A glutamate, on the same helical stretch as two leucines and an arginine, marks the site considered here on a DUF6586 family protein from Marinobacter. Neighboring helices supply more leucines and charged side chains, and a polar loop completes the surface. The binder is a helical minibinder of 70 residues. Every structure and binding effect described here comes from computation, not measurement.

Target sequence: MASQWYSLVSRKIYLARTLLVQLDEAESLPLQEALWQGAVELCLRSRQLLLVMVTRLYQDKRSEPGTLEEMRAQLGDNIPEIAEFDALANGTSNWWTHLDQLEYDQTRPPPAKKTVSDENIIAVAVANGPDRSAKALSRTLAELKHFIDTLEDRHSEW

Starting binder sequence: SSRERLYRRLTPEELELLEAQYAALRAAYEFLVEEVRASDYSEEEKREIIAELYEDLAVAFDRADERAAR

Predicted starting complex, target first:
């Protein structure tokens, strides 16, 4: 069933939140950056594991889709959870699109000349970038946790 | 290796920063490992979670290398 996978995704979310708590106490800029990067990587892993979790609800084959398109190719279009993911991915300002923006940002170099003007190395998202604050990531993790809790309840009432 | 080629391209200041980032990442992930060891998970679960954390750490090192190469 999904409960073993639910536990794995929940654990990754918990570990990401643990790193964010450490971020609030970090006293050096390299440590702050490292904790942030680690937390984002765990969040992205959590979403990847969520895709696996949903896939395993519908088939037993070894399958680890890495994208929604791969998942759709394996499961088809008639899966309610795929419609939910589509709505999130095509929506505005939600936890899925926040993670998409963070993932894209991690694969691109920062602007070389004005990554940080004079005040902070990394702080709040600059005007055209994703929100990189710990508060925004914590909200995204809470929404991801709520999504998987709802999913687990949906599939465990039997 | 590509890590060795990277190190030859970096100034001493850039290398010092990269090594500080490695140290910070290792410390953060080893803190998580200790949290897992102290948890109520079964020993098999602990082994699996800790292995996953070290895989995640390796990815984080690779990401730091990629940023330094830019």
């Amino acid at each position: 069933m999904a409960s073993q996978w639910y536990s794995l995704v929940s654990r990754k979310i918990y570990l990401a939140r643990t790193l964010l708590v450490q971020l609030d106490e970090a006293e050096s800029l390299p440590l702050q950056e490292a904790l942030w990067q680690g937390a984002v990587e765990l969040c992205l892993r959590s979403r990847q594991l969520l895709l696996v979790m949903v896939t395993r609800l519908y088939q037993d084959k070894r399958s680890e889709p890495g994208t929604l398109e791969e998942m759709r190719a394996q499961l088809g279009d008639n899966i309610p959870e795929i419609a939910e993911f589509d709505a999130l991915a095509n929506g505005t300002s939600n936890w899925w699109t926040h993670l998409d923006q963070l993932e894209y940002d991690q694969t691109r170099p920062p602007p070389a000349k004005k990554t940080v003007s004079d005040e902070n190395i990394i702080a709040v998202a600059v005007a055209n970038g994703p929100d990189r604050s710990a508060k925004a990531l914590s909200r995204t993790l809470a929404e991801l946790k709520h999504f998987i809790d709802t999913l687990e309840d949906r599939h465990s009432e039997w | 290796s590509s890590r060795e080629r990277l190190y030859r391209r970096l100034t001493p200041e850039e290398l010092e920063l990269l090594e500080a980032q490695y140290a910070a990442l290792r410390a953060a992930y080893e803190f998580l490992v200790e949290e897992v060891r102290a948890s109520d998970y079964s020993e098999e679960e602990k082994r699996e979670i800790i292995a996953e954390l070290y895989e995640d750490l390796a990815v984080a090192f690779d990401r730091a290398d990629e940023r330094a190469a830019r």

Each round edits the binder and is compared with the baseline, the best design up to that point. The first baseline is the starting design, which has no reliably modelled position on the target.

Round 1 combines A28→F in binder helix 2 with D56→L in helix 3, and is predicted to destabilize the complex. The edits add hydrophobic bulk and remove a negative charge, but neither design docks reliably, so contacts cannot explain the difference. The baseline stays.

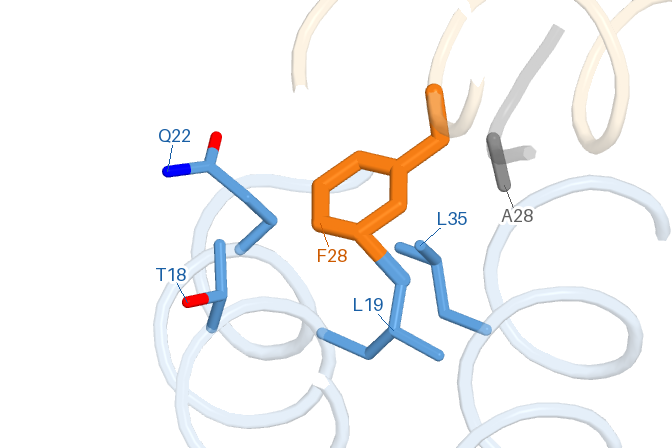
A28→F near target T18, L19, Q22 and L35, with the old side chain in gray, the new one in orange and target residues in blue. Throughout, dashed lines are the polar contacts of just the one model drawn; the text follows the consensus of the predictions, so the two can differ.

In round 2, V36→D in helix 2 and R70→V at the C terminus are together predicted to destabilize the complex. Aspartate generally suits helices poorly, which may matter, though again there is no dependable pose to inspect. Both edits are dropped.

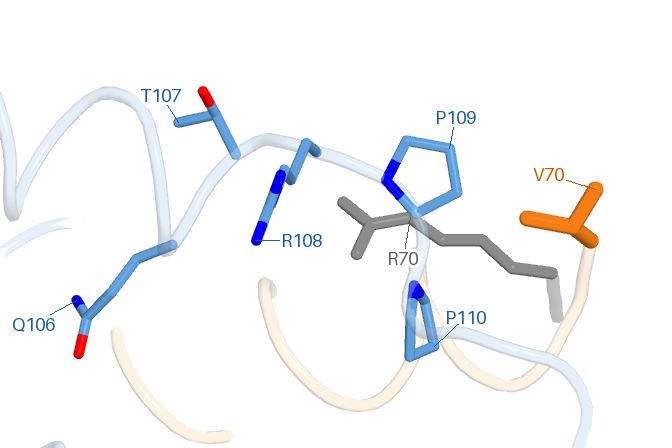
R70→V beside target Q106, T107, R108, P109 and P110.

Round 3 pairs R5→E in helix 1 with E52→V in helix 3, and the pair is predicted to stabilize the complex. A defined pose now emerges, in which binder E5 has no consistent partner and V52 only grazes target K12. Such sparse contacts do not account for the gain. Both edits enter the baseline.

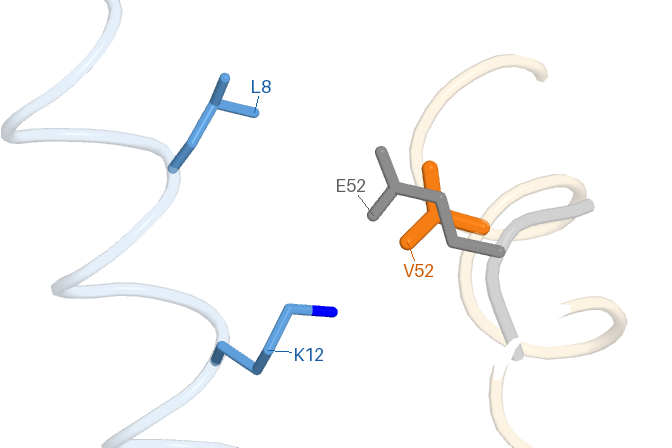
E52→V with target L8 and K12.

Round 4 introduces Y29→F in helix 2 and R67→K in helix 3, and the complex is predicted to be stabilized. Binder F29 rests on target L42 as the tyrosine did, now without a polar hydroxyl. Where R67 only brushed target Q106, K67 lies along target Q106, T107 and R108, and binder R63 gains packing against target E41. A closer fit of helix 3 may contribute, although the edits are not separated. Both are carried forward.

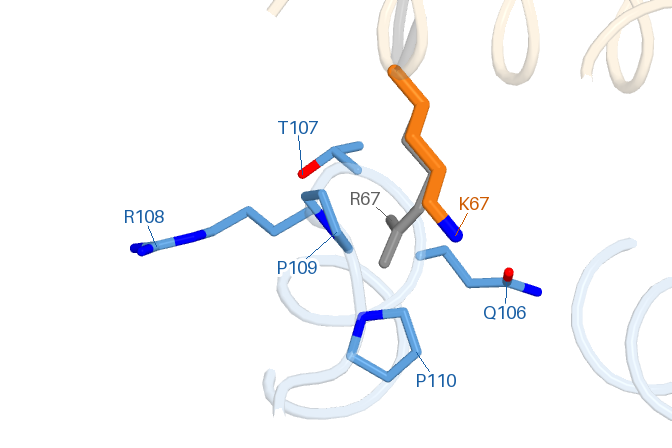
R67→K beside target Q106 through P110, with the old binder superimposed on the new pose.

Round 5 makes A24→L and L32→E, both in helix 2, and is predicted to destabilize the complex strongly. In the baseline, binder A24 sits against target A34, and binder L32 nestles among target L15, T18 and L19. The variant no longer docks reliably. A carboxylate would be costly on that largely nonpolar patch, and leucine may crowd the spot held by alanine. Neither edit is kept.

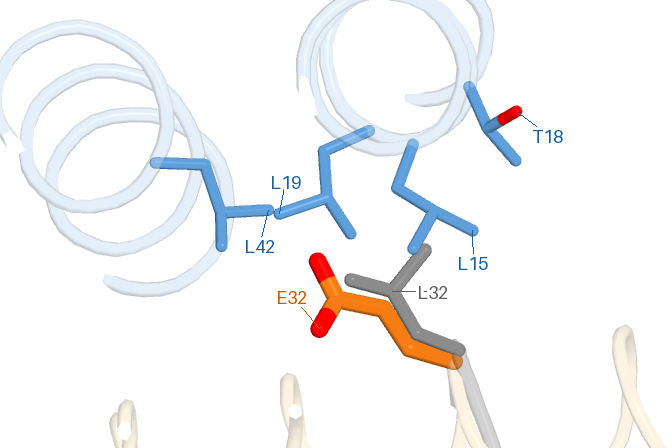
L32→E among target L15, T18, L19 and L42, with the variant superimposed on the earlier pose.

For round 6, the helix 2 edits L25→V and L32→F are predicted to destabilize the complex severely. Binder L25 had lain against target Q37 and L32 against the L15, T18 and L19 patch of the target, but the pose is now uncertain. Both replacements are hydrophobic, suggesting that shape also matters: valine is shorter, and phenylalanine larger and flatter. The baseline is retained.

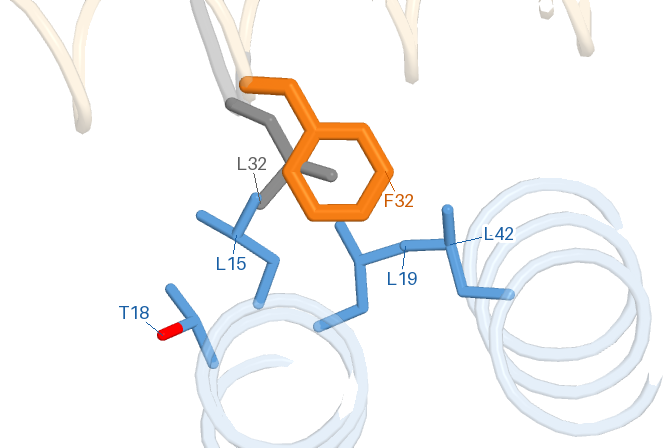
L32→F with target L15, T18, L19 and L42, the variant overlaid on the earlier pose.

Round 7 brings R63→Q and K67→Y to helix 3, with a large predicted destabilization of the complex. Binder R63 had formed salt bridges with target E41 and E103, which neutral glutamine cannot reproduce, and K67 had followed the target loop. Losing two positive charges near these acids plausibly explains why no clear pose survives. Both edits are discarded.

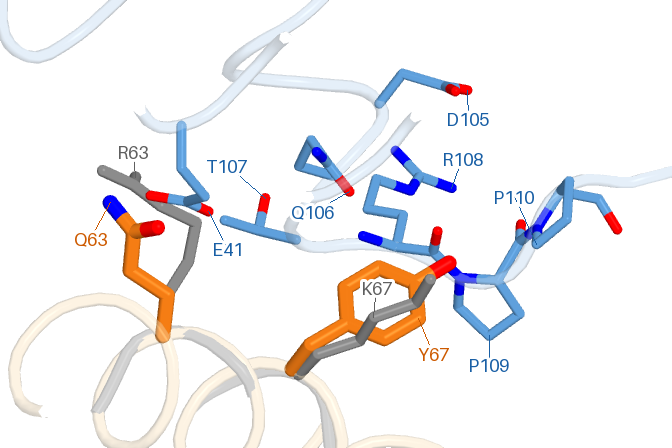
R63→Q and K67→Y near target E41 and D105 through P110, the variant overlaid on the earlier pose.

Round 8 tests Q21→Y alone in helix 2, and the predicted stability of the complex is essentially unchanged. The glutamine merely skimmed target Q37, whereas tyrosine packs against target Q37, Q106 and T107 and hydrogen bonds to target E41 and Q106. Binder L17, L25 and A28 also gain contacts, but binder D56 loses its packing on target L42, as does binder R63 on target E41. The gains and losses may cancel, and the edit is not adopted.

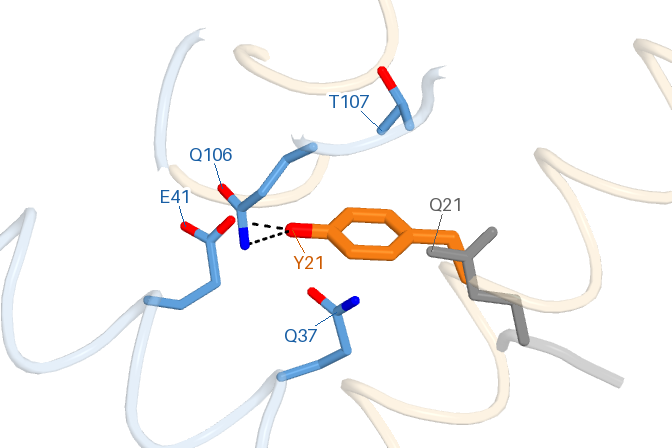
Q21→Y with target Q37, E41, Q106 and T107.

In round 9, F31→L in helix 2 is predicted neither to stabilize nor to destabilize the complex appreciably. The phenyl ring covers target L19 and Q22, while leucine meets target L35 instead. One hydrophobic contact appears to substitute for another. The baseline keeps F31.

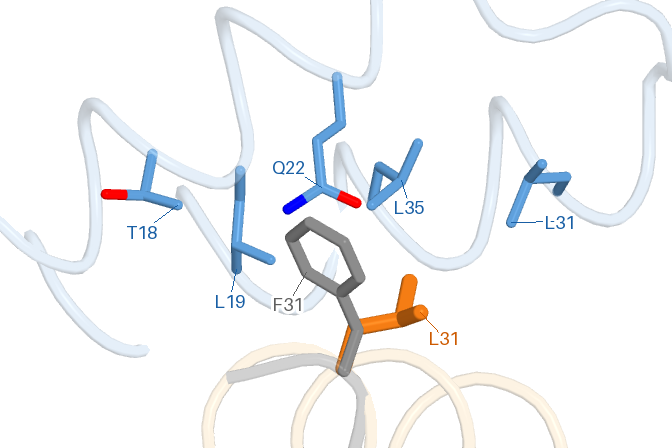
F31→L with target T18, L19, Q22, L31 and L35.

Round 10 joins A28→F in helix 2 to K67→Y in helix 3, and is predicted to destabilize the complex greatly. Binder A28 had been close against target A34 and K67 against the target loop, but the variant has no dependable placement. A ring may be too large at either position. Both edits have appeared in other unfavorable pairs, so neither can be singled out, and neither is kept.

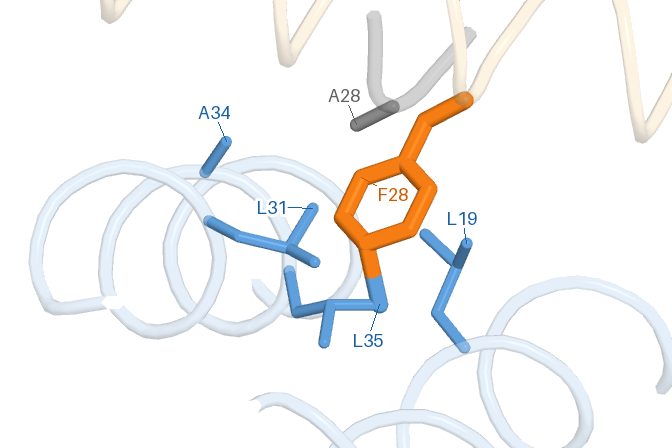
A28→F with target L19, L31, A34 and L35.

Round 11 applies E35→N in helix 2 and Y41→L in the following binder loop, which together are predicted to destabilize the complex. Position 35 touches target T18 only lightly before and after, and leucine loses the tyrosine's marginal contact with target R11. These small shifts explain little, though asparagine's low helix propensity could play a part. The baseline stands.

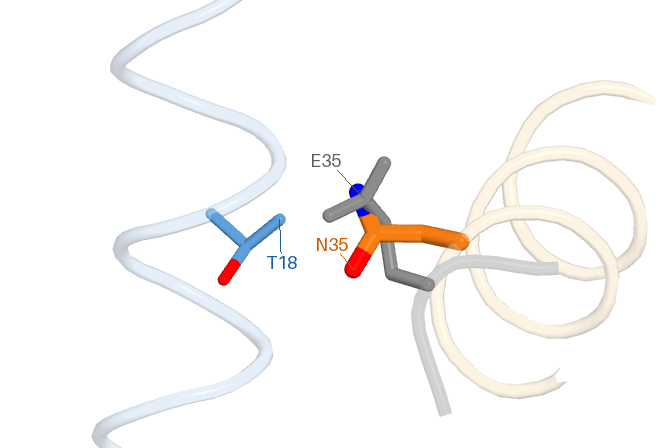
E35→N beside target T18.

Round 12 changes only S2→A in helix 1, leaving predicted stability about the same. Neither side chain engages the target consistently, as fits a position outside the interface. Serine is retained.

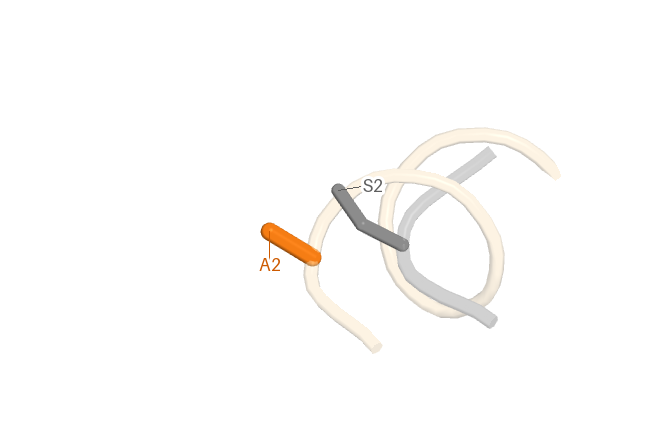
S2→A, with no target residue near enough to be drawn.

With Q21→T in helix 2 and I49→F in helix 3, round 13 is predicted to destabilize the complex sharply. Binder Q21 had scarcely reached target Q37, while I49 packed against target R11. Docking becomes unreliable, perhaps because the ring fits poorly beside the arginine or because β-branched threonine weakens the helix. The edits are set aside.

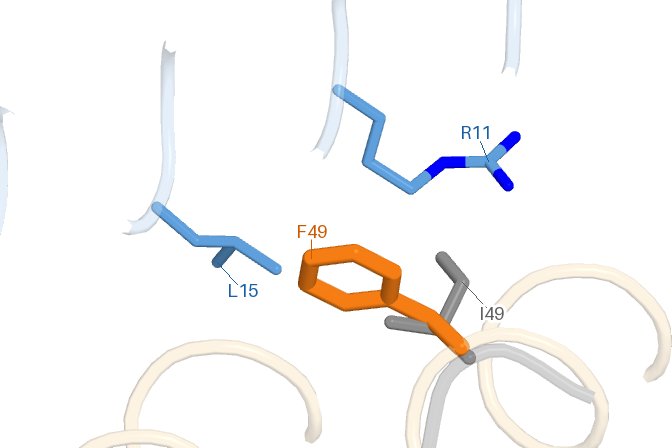
I49→F near target R11 and L15, the variant overlaid on the earlier pose.

Round 14 makes A28→V and L32→A, one turn apart in helix 2, and the complex is predicted to be heavily destabilized. No reliable pose remains. Valine adds bulk where alanine met target A34, while alanine at position 32 is probably too short to cover target L15, T18 and L19. All three replacements of binder L32 accompany large losses, although each comes with a second edit. The baseline holds.

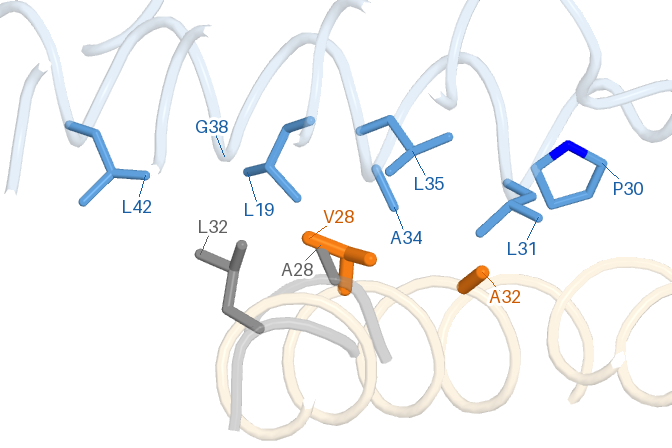
A28→V and L32→A with target L19, P30, L31, A34, L35, G38 and L42.

In round 15, Y41→F in the binder loop and K67→R in helix 3 are predicted to destabilize the complex. Phenylalanine loses the faint contact with target R11. Arginine packs on target Q106 and hydrogen bonds to its backbone, but gives up target T107 and R108, and binder R63 stops packing on target E41. This mirrors round 4 and suggests that lysine fits here better despite the equal charge. Neither edit is retained.

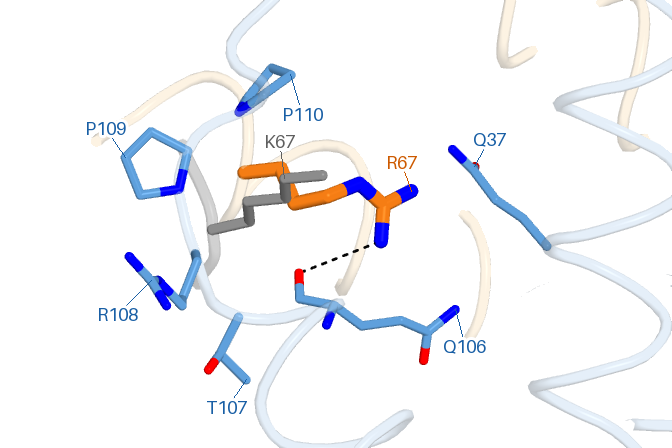
K67→R with target Q37 and Q106 through P110.

Round 16 couples Y41→F in the binder loop with D56→Y in helix 3, and is predicted to destabilize the complex markedly. Binder Y41 had only grazed target R11, but D56 had formed salt bridges with target K12 and R45 while packing on target L42. The pose becomes uncertain, most plausibly because a bulky neutral ring replaces the charge bridging two basic residues. The baseline is unchanged.

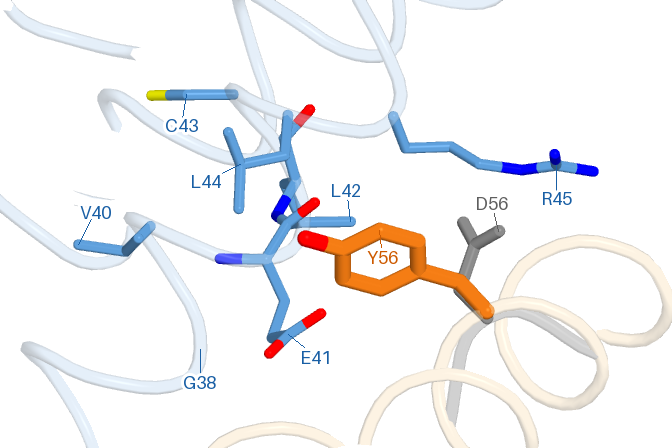
D56→Y near target G38 and V40 through R45, the variant overlaid on the earlier pose.

Round 17 makes the single edit A27→I in helix 2, which is predicted to stabilize the complex strongly. The alanine had no consistent target contact, whereas isoleucine reaches target A34, and neighboring binder A28 now packs on target L19. The larger hydrophobic side chain probably fills unused space and seats the helix more snugly. It joins the baseline.

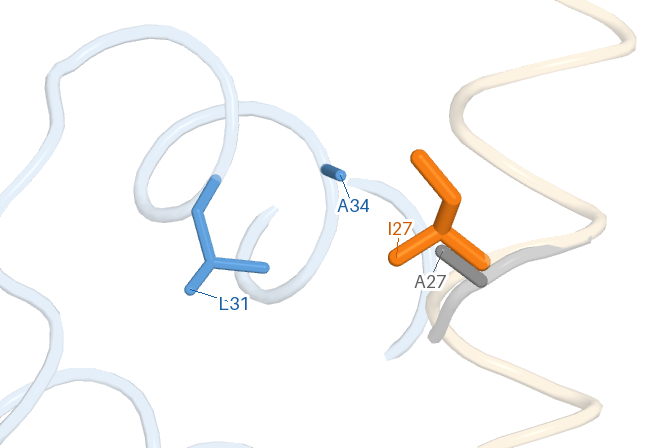
A27→I with target L31 and A34.

Round 18 combines L17→F in helix 2, Y41→K in the binder loop and V52→E in helix 3, and is predicted to stabilize the complex. Unlike the leucine, F17 packs against target R108 and P109, both good partners for an aromatic face. K41 gives up the slight contact with target R11. The restored E52 forms salt bridges with target R11 and K12, where valine only brushed K12, so the gain in round 3 need not have come from valine. Individual contributions are unresolved, and all three edits are kept.

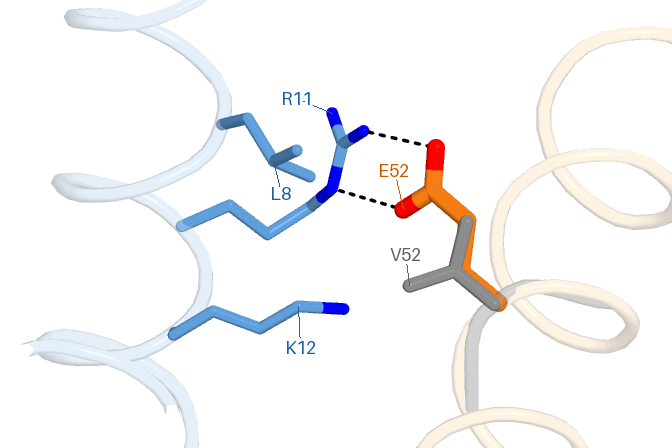
V52→E with target L8, R11 and K12.

Round 19 pairs A28→W in helix 2 with R63→K in helix 3, and a large destabilization of the complex is predicted. Binder A28 had sat against target L19, while R63 packed on target E41 and L44 and formed salt bridges with target E41 and E103. The variant has no trustworthy pose. Tryptophan probably overfills the space, and lysine, though still positive, may not span both acids. Both edits are dropped.

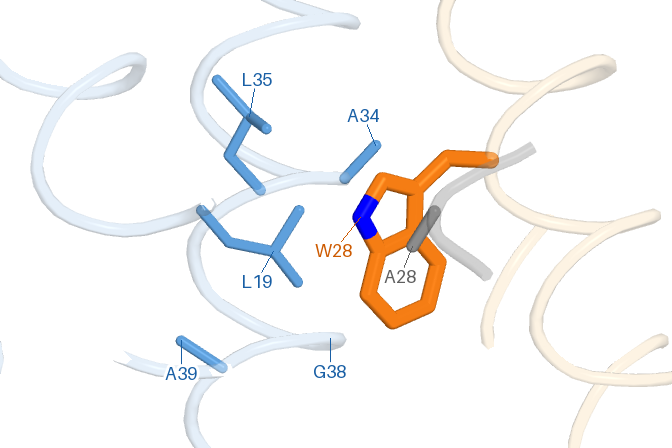
A28→W with target L19, A34, L35, G38 and A39.

The best design overall comes from round 18 and differs from the start by R5→E, L17→F, A27→I, Y29→F, Y41→K and R67→K. It is predicted to form a far more stable complex, with a confidently modelled interface.

Final binder sequence: SSREELYRRLTPEELEFLEAQYAALRIAFEFLVEEVRASDKSEEEKREIIAELYEDLAVAFDRADEKAAR

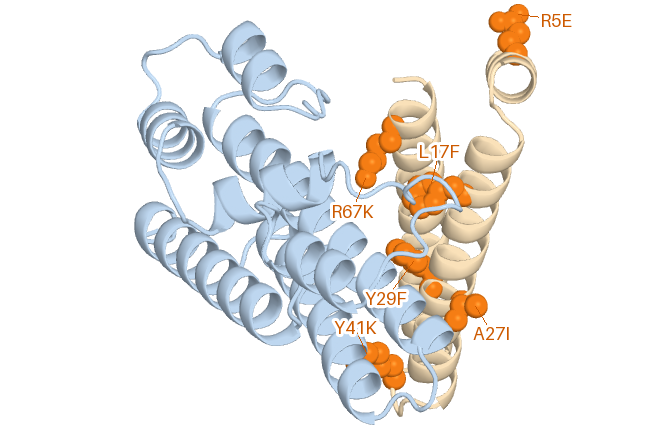
The final complex, with the target in pale blue, the binder in pale orange and side chains that differ from the start as orange spheres.

Against this target, the predictions favor a closely fitted hydrophobic face on binder helix 2. Its leucine at position 32 covers target L15, T18 and L19, with F29 on target E41 and L42, L25 on target Q37 and E41, and F17 on target R108 and P109. Isoleucine at position 27, against target A34, has the clearest individual support. Positions 24 and 28 appear best left as alanine, while position 31 accepts phenylalanine or leucine.

On binder helix 3, the predictions favor complementary charges: acids at 52 and 56 facing target R11, K12 and R45, arginine at 63 between target E41 and E103, and lysine at 67, which in the final model hydrogen bonds to the backbone of target E103. Binder I49, V59 and A60 add packing against target R11, R45 and E41, respectively. The changes to avoid, inferred largely from paired edits, are added bulk at 24, 28 or 49, replacement of L32, loss of the acid at 56, and substitution of R63 or K67, even with the charge preserved.